Shaping a minibinder against bacterial DNA polymerase V

The starting design is a minibinder of 63 residues that rests its single helix and parts of its four strands against its target, bacterial DNA polymerase V.

Target sequence: MGRGGKRAGAGRPPGTGKYGEPTTAMRLPISLAEQLREVLATWDRSRFEAIVPHLQRLRQRGENWPRLPLYSHGVAAGVPSAVTDEIEQNLDLHEYLTAHPEASFCVRAMGDSMIGAGIEAEDLLLVDTVPEPEDGDIVIVVVNGELTVKRLRCEGDRLALVPENPEYPILWLTEAIEFYLLGRVTHVIHAL

Starting binder: GKLTIVLQKVSKKIVDFKVFDDDGEQLYAERITEKEVPKAFAAMVNLANSFGLSVKIKVKKRQ

In silico complex, binder last:
Amino acid sequence: MGRGGKRAGAGRPPGTGKYGEPTTAMRLPISLAEQLREVLATWDRSRFEAIVPHLQRLRQRGENWPRLPLYSHGVAAGVPSAVTDEIEQNLDLHEYLTAHPEASFCVRAMGDSMIGAGIEAEDLLLVDTVPEPEDGDIVIVVVNGELTVKRLRCEGDRLALVPENPEYPILWLTEAIEFYLLGRVTHVIHAL
Amino acid sequence: GKLTIVLQKVSKKIVDFKVFDDDGEQLYAERITEKEVPKAFAAMVNLANSFGLSVKIKVKKRQ
Repeated sequence: MGRGGKRAGAGRPPGTGKYGEPTTAMRLPISLAEQLREVLATWDRSRFEAIVPHLQRLRQRGENWPRLPLYSHGVAAGVPSAVTDEIEQNLDLHEYLTAHPEASFCVRAMGDSMIGAGIEAEDLLLVDTVPEPEDGDIVIVVVNGELTVKRLRCEGDRLALVPENPEYPILWLTEAIEFYLLGRVTHVIHAL
Repeated sequence: GKLTIVLQKVSKKIVDFKVFDDDGEQLYAERITEKEVPKAFAAMVNLANSFGLSVKIKVKKRQ
């Protein structure tokens, strides 16, 4: 029976299709279907599942990140205020600060080309890859094989990378320049 | 350890997205659109970091 070849109804091999597994159809209330559609739009995490066993062999550190309590009251920067011991929530800072945690990453700023935007060397920059970068956004871009941070300027069909420091030149992105816009900087984390 | 993501344009809008380990072994390769590169990059960085691995990026000249 197993060697009888493929029968009608034998089905496709497992692992075919967009999700890496078989799918089925079902009828759902419309509001629930809309919620599930949003979940399914982010399901593409299986893209790299095949390399997970290799990454496990390369593992170097534990991956449990500490959570931080967020207190329910703010503190005044110049005047002491009463502080309660109420905890509003315990934070995973990555998830708290990012709209799209699985599509976001951090980079460390280098140099001083963005000092006018409040970005200093050694600052951590949170980058969101989901929104399409727009004119005036601070972006992370790969240019000439290196990551850099600049302000995006859009003028008609032309894009430029603008430093926030007058001592650095504007770079207009031509067809001769290979570049990859990786995402929009949403936060700067500056250590005191 | 680290992983290296290598990007190489195949055409104006198509990019080879490849991932290598420290020994130069190719762990992953996919031909994707230029618009998909940011999300693929972030997903690989997050996955690698969850195993304590850092990520380096390289760009190869267009084919």

Binder L27, Y28, M44, L47 and F51 cover a helical target patch around F48, I51 and L55. Binder L7, V15, V37 and V59 gather at target Y180, while binder F41 meets target F105 and L182. All structures and binding effects here are a model's estimates, not measurements. Each round makes substitutions in the template, the best design so far.

Round 1. Is K39→N/A40→V/I57→T bad news for binding?

Prediction: Yes, binding suffers greatly. The variant cannot be placed reliably. Binder K39 originally touches target V130, and binder I57 touches target L147. Polar threonine may suit that leucine poorly, but any of the substitutions could be responsible.

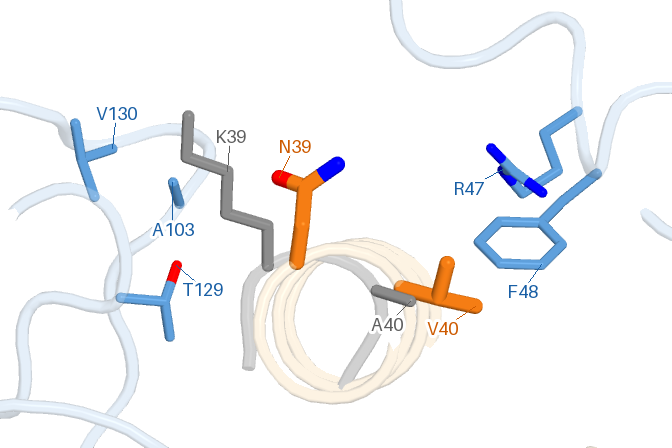
Binder K39→N/A40→V, old side chains gray and new ones orange, with target F48, T129 and V130 in blue. Dashes in these pictures mark polar contacts in a single prediction; some don't hold up in repeat predictions, and the text doesn't count them.

Round 2. Would F41→G/F51→Y bind better or worse than the template?

Prediction: Worse. No dependable pose emerges. Glycine removes the ring lying on target F105 and L182 and tends to loosen helices, a plausible cause, though the added hydroxyl near target L55 may also matter.

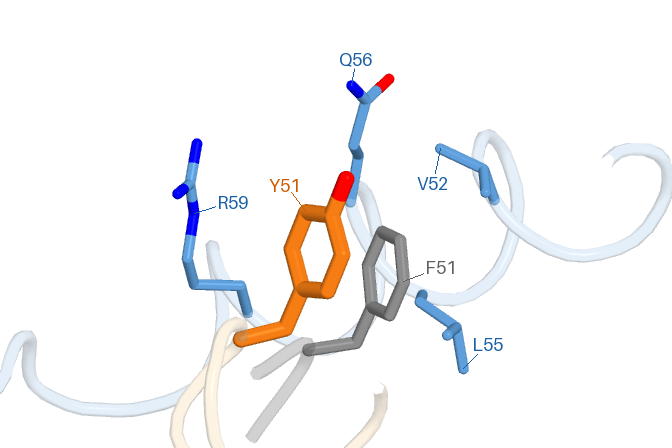
Binder F51→Y with target V52, L55, Q56 and R59.

Round 3. Does L27→E/F51→D/K61→R weaken or strengthen binding?

Prediction: Neither; it holds about steady, and the template stays. The binder shifts, and none of the new side chains settles on the target. Packing on target I51 and L55 is lost, so the contacts leave this tolerance unexplained.

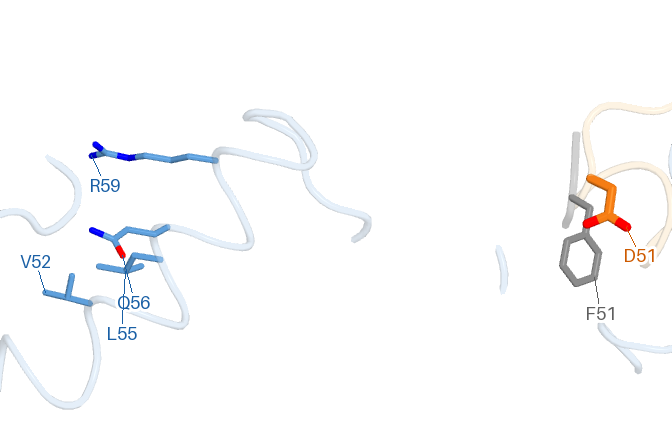
Binder F51→D with target V52, L55, Q56 and R59.

Round 4. Is the effect of Y28→W/A40→L/I57→V on affinity positive, negative or null?

Prediction: Positive, and this becomes the template. In a shifted pose, binder W28 trades tyrosine's contacts around target F48 for target L40 and W43, hydrogen bonding to that leucine's backbone. The binder's own L40 reaches target W43, and its V57 adds target V142. Better hydrophobic coverage probably helps, though the credit cannot be divided.

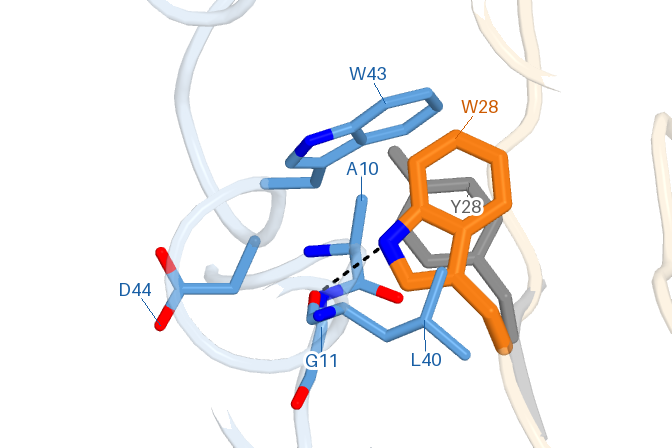
Binder Y28→W with target L40, W43 and D44, the old binder overlaid on the new pose.

Round 5. A quick check on D22→Y/K39→T: gain, loss or wash?

Prediction: Loss. Binder position 22 only grazes the target either way. Binder T39 touches target T129, whereas the longer lysine spans target F48 and V130. The binder moves and gives up some packing on target W43, which may explain the decline.

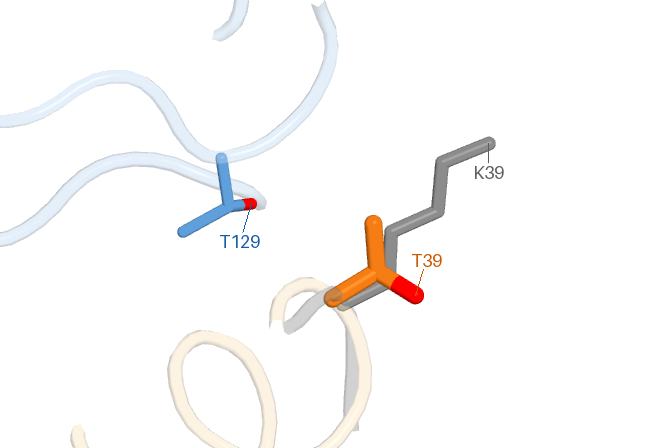
Binder K39→T with target T129, the old binder overlaid on the new pose.

Round 6. How does L7→K/E30→D look for binding?

Prediction: Very poor; binding deteriorates sharply. The pose becomes uncertain. Binder E30 has no stable contact to lose, so suspicion falls on putting a charge where binder L7 lies against target Y180.

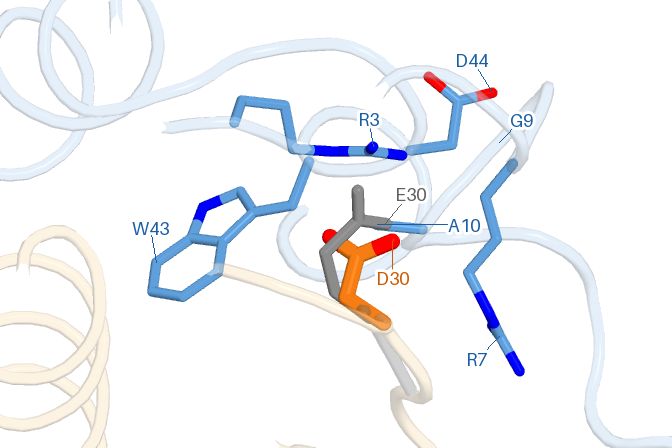
Binder E30→D with target R3, R7 and W43, the variant overlaid on the earlier pose.

Round 7. Is E34→R/V45→Y bad news for binding?

Prediction: No, binding rises greatly, and both substitutions enter the template. The old residues hardly reach the target. With the pose adjusted, binder R34 forms a salt bridge with target E178, hydrogen bonds to the target's F179 backbone and leans on its Y180. Binder Y45 covers target F105 and V107 and hydrogen bonds to the target's C106 backbone. Long side chains with polar tips seem to suit these strand edges.

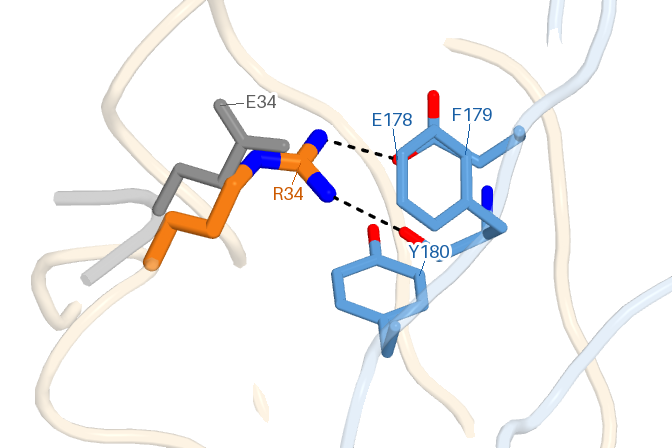
Binder E34→R with target E178, F179 and Y180.

Round 8. Would K9→R/R34→Y bind better or worse than the template?

Prediction: About the same, so neither is kept. Binder Y34 preserves the backbone bond to target F179 and the packing on target Y180, while binder R9 takes over the salt bridge to target E178. One substitution may offset the other.

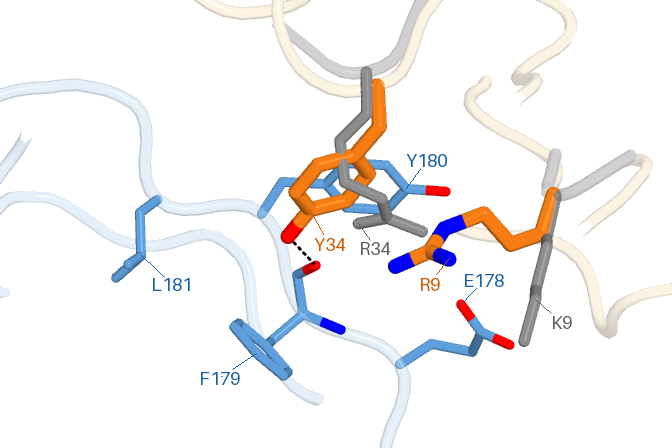
Binder K9→R/R34→Y with target E178, F179 and Y180.

Round 9. Does K56→G/V59→E weaken or strengthen binding?

Prediction: It strengthens binding, and both carry forward. Binder position 56 has no lasting contact before or after. Binder E59 retains valine's packing on target E178 and Y180 and adds hydrogen bonds to the backbone of target N144 and G145. A carboxylate accepting bonds from this loop is the likelier source of the gain.

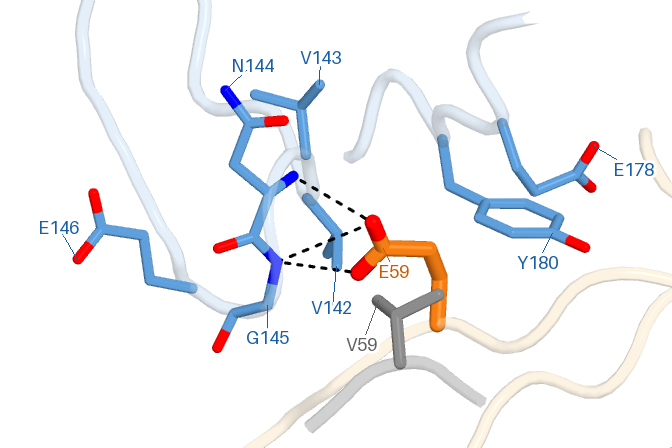
Binder V59→E with target N144, G145, E178 and Y180.

Round 10. Is the effect of A43→F/F51→Y on affinity positive, negative or null?

Prediction: Negative. Binder F43 extends beyond target L55 to V39 and I51, and binder Y51 hydrogen bonds to target Q35 and R61. Yet the binder shifts, breaking the salt bridge from its D21 to target R37. The added bulk may disturb the wider fit.

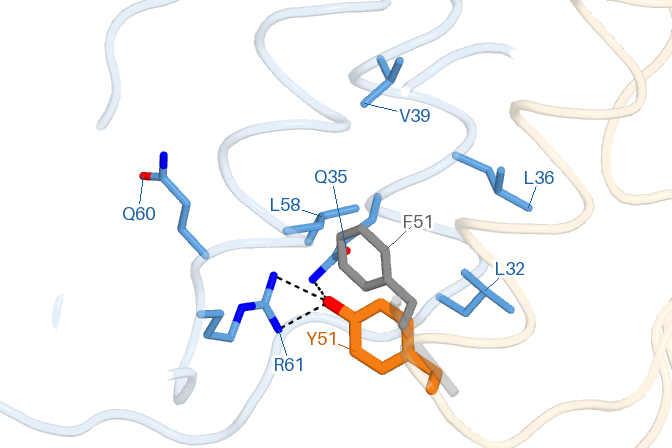
Binder F51→Y with target L32, Q35, L58 and R61.

Round 11. A quick check on R31→V/M44→Y: gain, loss or wash?

Prediction: A large loss. Neither residue at binder position 31 engages the target steadily. Binder M44 nestles against target L40 and L55, whereas tyrosine merely brushes target F48 in an altered pose. A rigid ring may not fit where flexible methionine does.

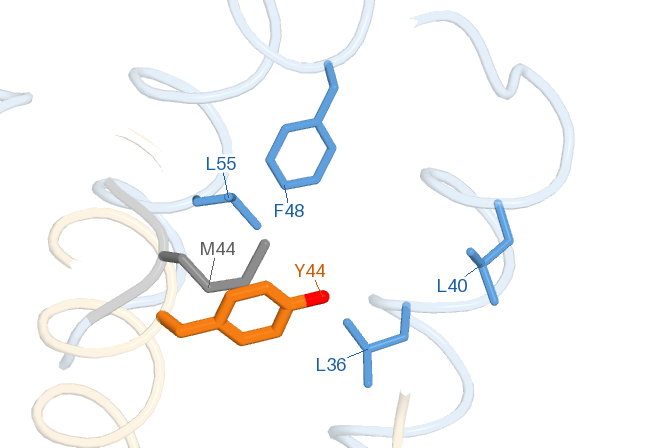
Binder M44→Y with target L36, L40, F48 and L55.

Round 12. How does G56→K/V57→I/E59→V look for binding?

Prediction: Poor; binding deteriorates. These substitutions restore starting residues. Binder position 57 keeps its partners and position 56 still has none, but valine at 59 loses the hydrogen bonds to target N144 and G145, again suggesting that they matter.

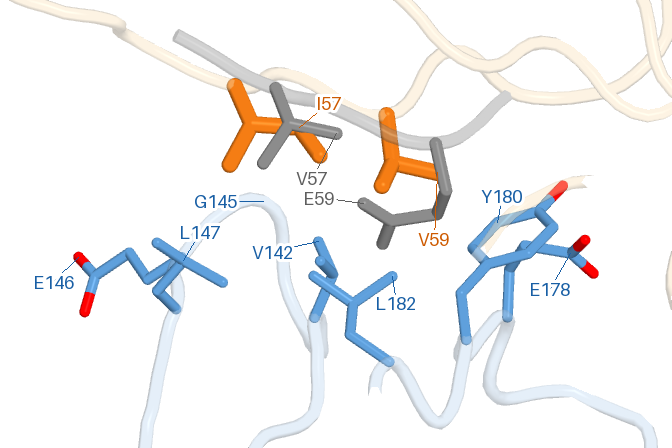
Binder V57→I/E59→V with target V142, G145, L147 and Y180.

Round 13. Is K39→Y/N46→L bad news for binding?

Prediction: Yes, binding suffers badly. No trustworthy pose remains. Leucine's side chain cannot reproduce the hydrogen bond from binder N46 to the target's S104 backbone, though replacing the lysine beside target V130 could also hurt.

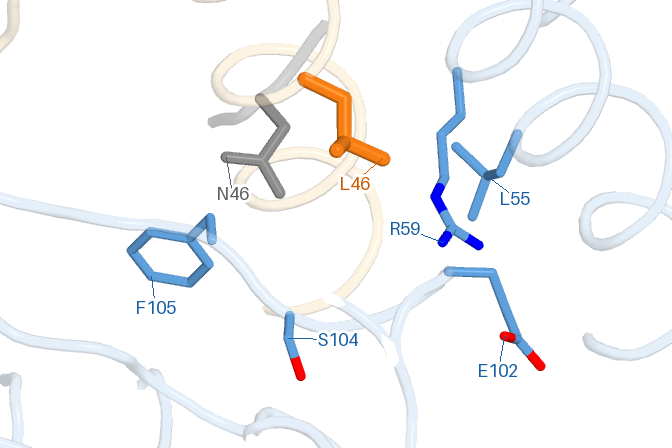
Binder N46→L with target R59, E102 and S104.

Round 14. Would D21→S/E30→Q/L47→M bind better or worse than the template?

Prediction: Neither, and the template stands. Binder S21 drops the salt bridge to target R37, binder Q30 adds target W43, and binder M47 remains among target leucines. These exchanges may balance, and the salt bridge appears dispensable here.

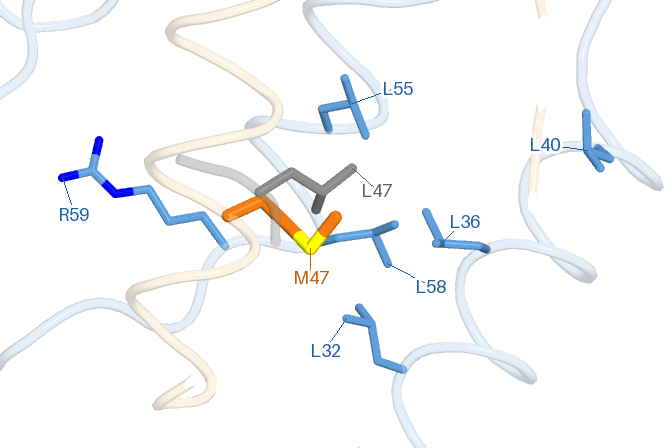
Binder L47→M with target L32, L36, L58 and R59.

Round 15. Does L27→D/P38→V/E59→N weaken or strengthen binding?

Prediction: It weakens binding severely. The variant's placement is unreliable, leaving the cause open. The substitutions put several interactions at risk: binder L27 on target R37, binder P38 on target T129 and L182, and binder E59 on the target loop.

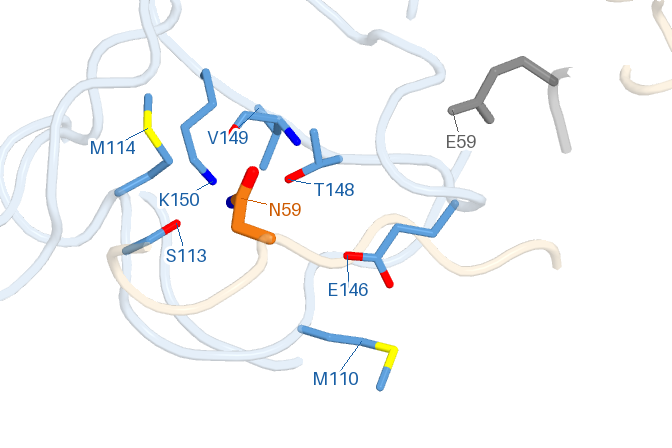
Binder E59→N with target E146, T148 and K150, the variant overlaid on the earlier pose.

Round 16. Is the effect of V15→I/D21→Y/A42→I on affinity positive, negative or null?

Prediction: Strongly negative. Binder I15 stays on target Y180 and binder I42 on target A103 and F105, while binder Y21 swaps the salt bridge for packing around target L36. Crowding is possible, but the contacts do not explain so large a drop.

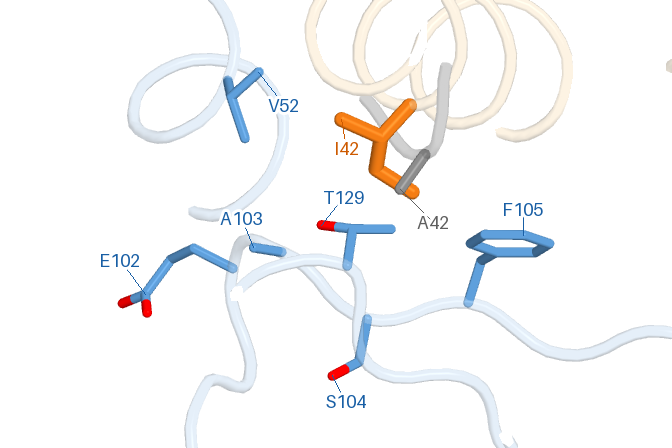
Binder A42→I with target A103, F105 and T129.

Round 17. A quick check on L27→W/W28→V/L53→Y: gain, loss or wash?

Prediction: A heavy loss. The binder shifts, bringing its W27 and Y53 onto target L32. Binder V28 retains target L40 but misses target W43 and I51, so the new rings elsewhere apparently fail to replace the original tryptophan's reach.

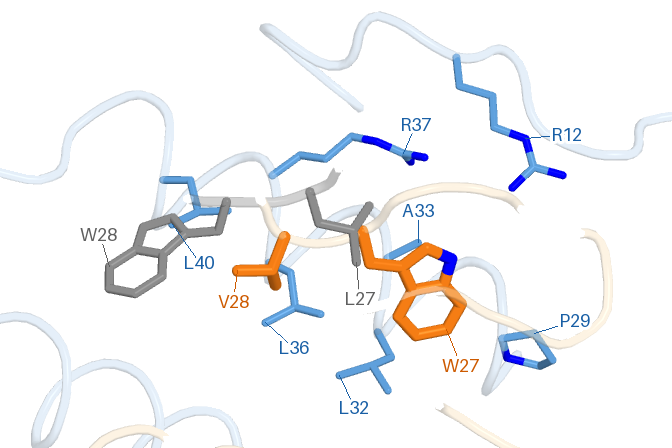
Binder L27→W/W28→V with target L32, A33, L36 and L40.

The best design comes from round 9 and is predicted to bind far better than the start. It carries Y28→W/E34→R/A40→L/V45→Y/K56→G/I57→V/V59→E.

Final binder: GKLTIVLQKVSKKIVDFKVFDDDGEQLWAERITRKEVPKLFAAMYNLANSFGLSVGVKEKKRQ

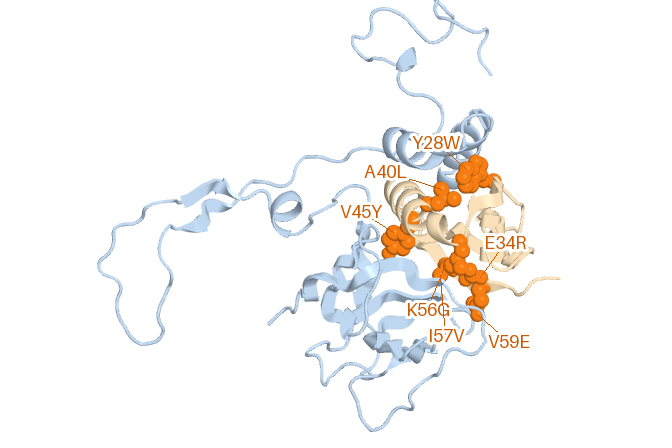
The final complex, with the target pale blue, the binder pale orange and side chains that differ from the start as orange spheres.

What does this target want? The predictions favor hydrophobic cover for its helices: a broad aromatic at binder position 28, flexible methionine at 44, and leucine or methionine at 47. Against its strands they favor nonpolar binder residues, with L7, V15 and V37 around target Y180, P38 and F41 on target L182, and V57 on target L147.

They also favor side chains that hydrogen bond to the target's backbone: arginine at binder position 34 (or tyrosine, alongside arginine at 9), tyrosine at 45, asparagine at 46 and glutamate at 59. Because the substitutions come in groups, each preference is an inference. With that caution, the predictions argue against a charge at binder position 7, replacing K39, stripping the ring from 28 or 41, and adding bulk at 42 through 44.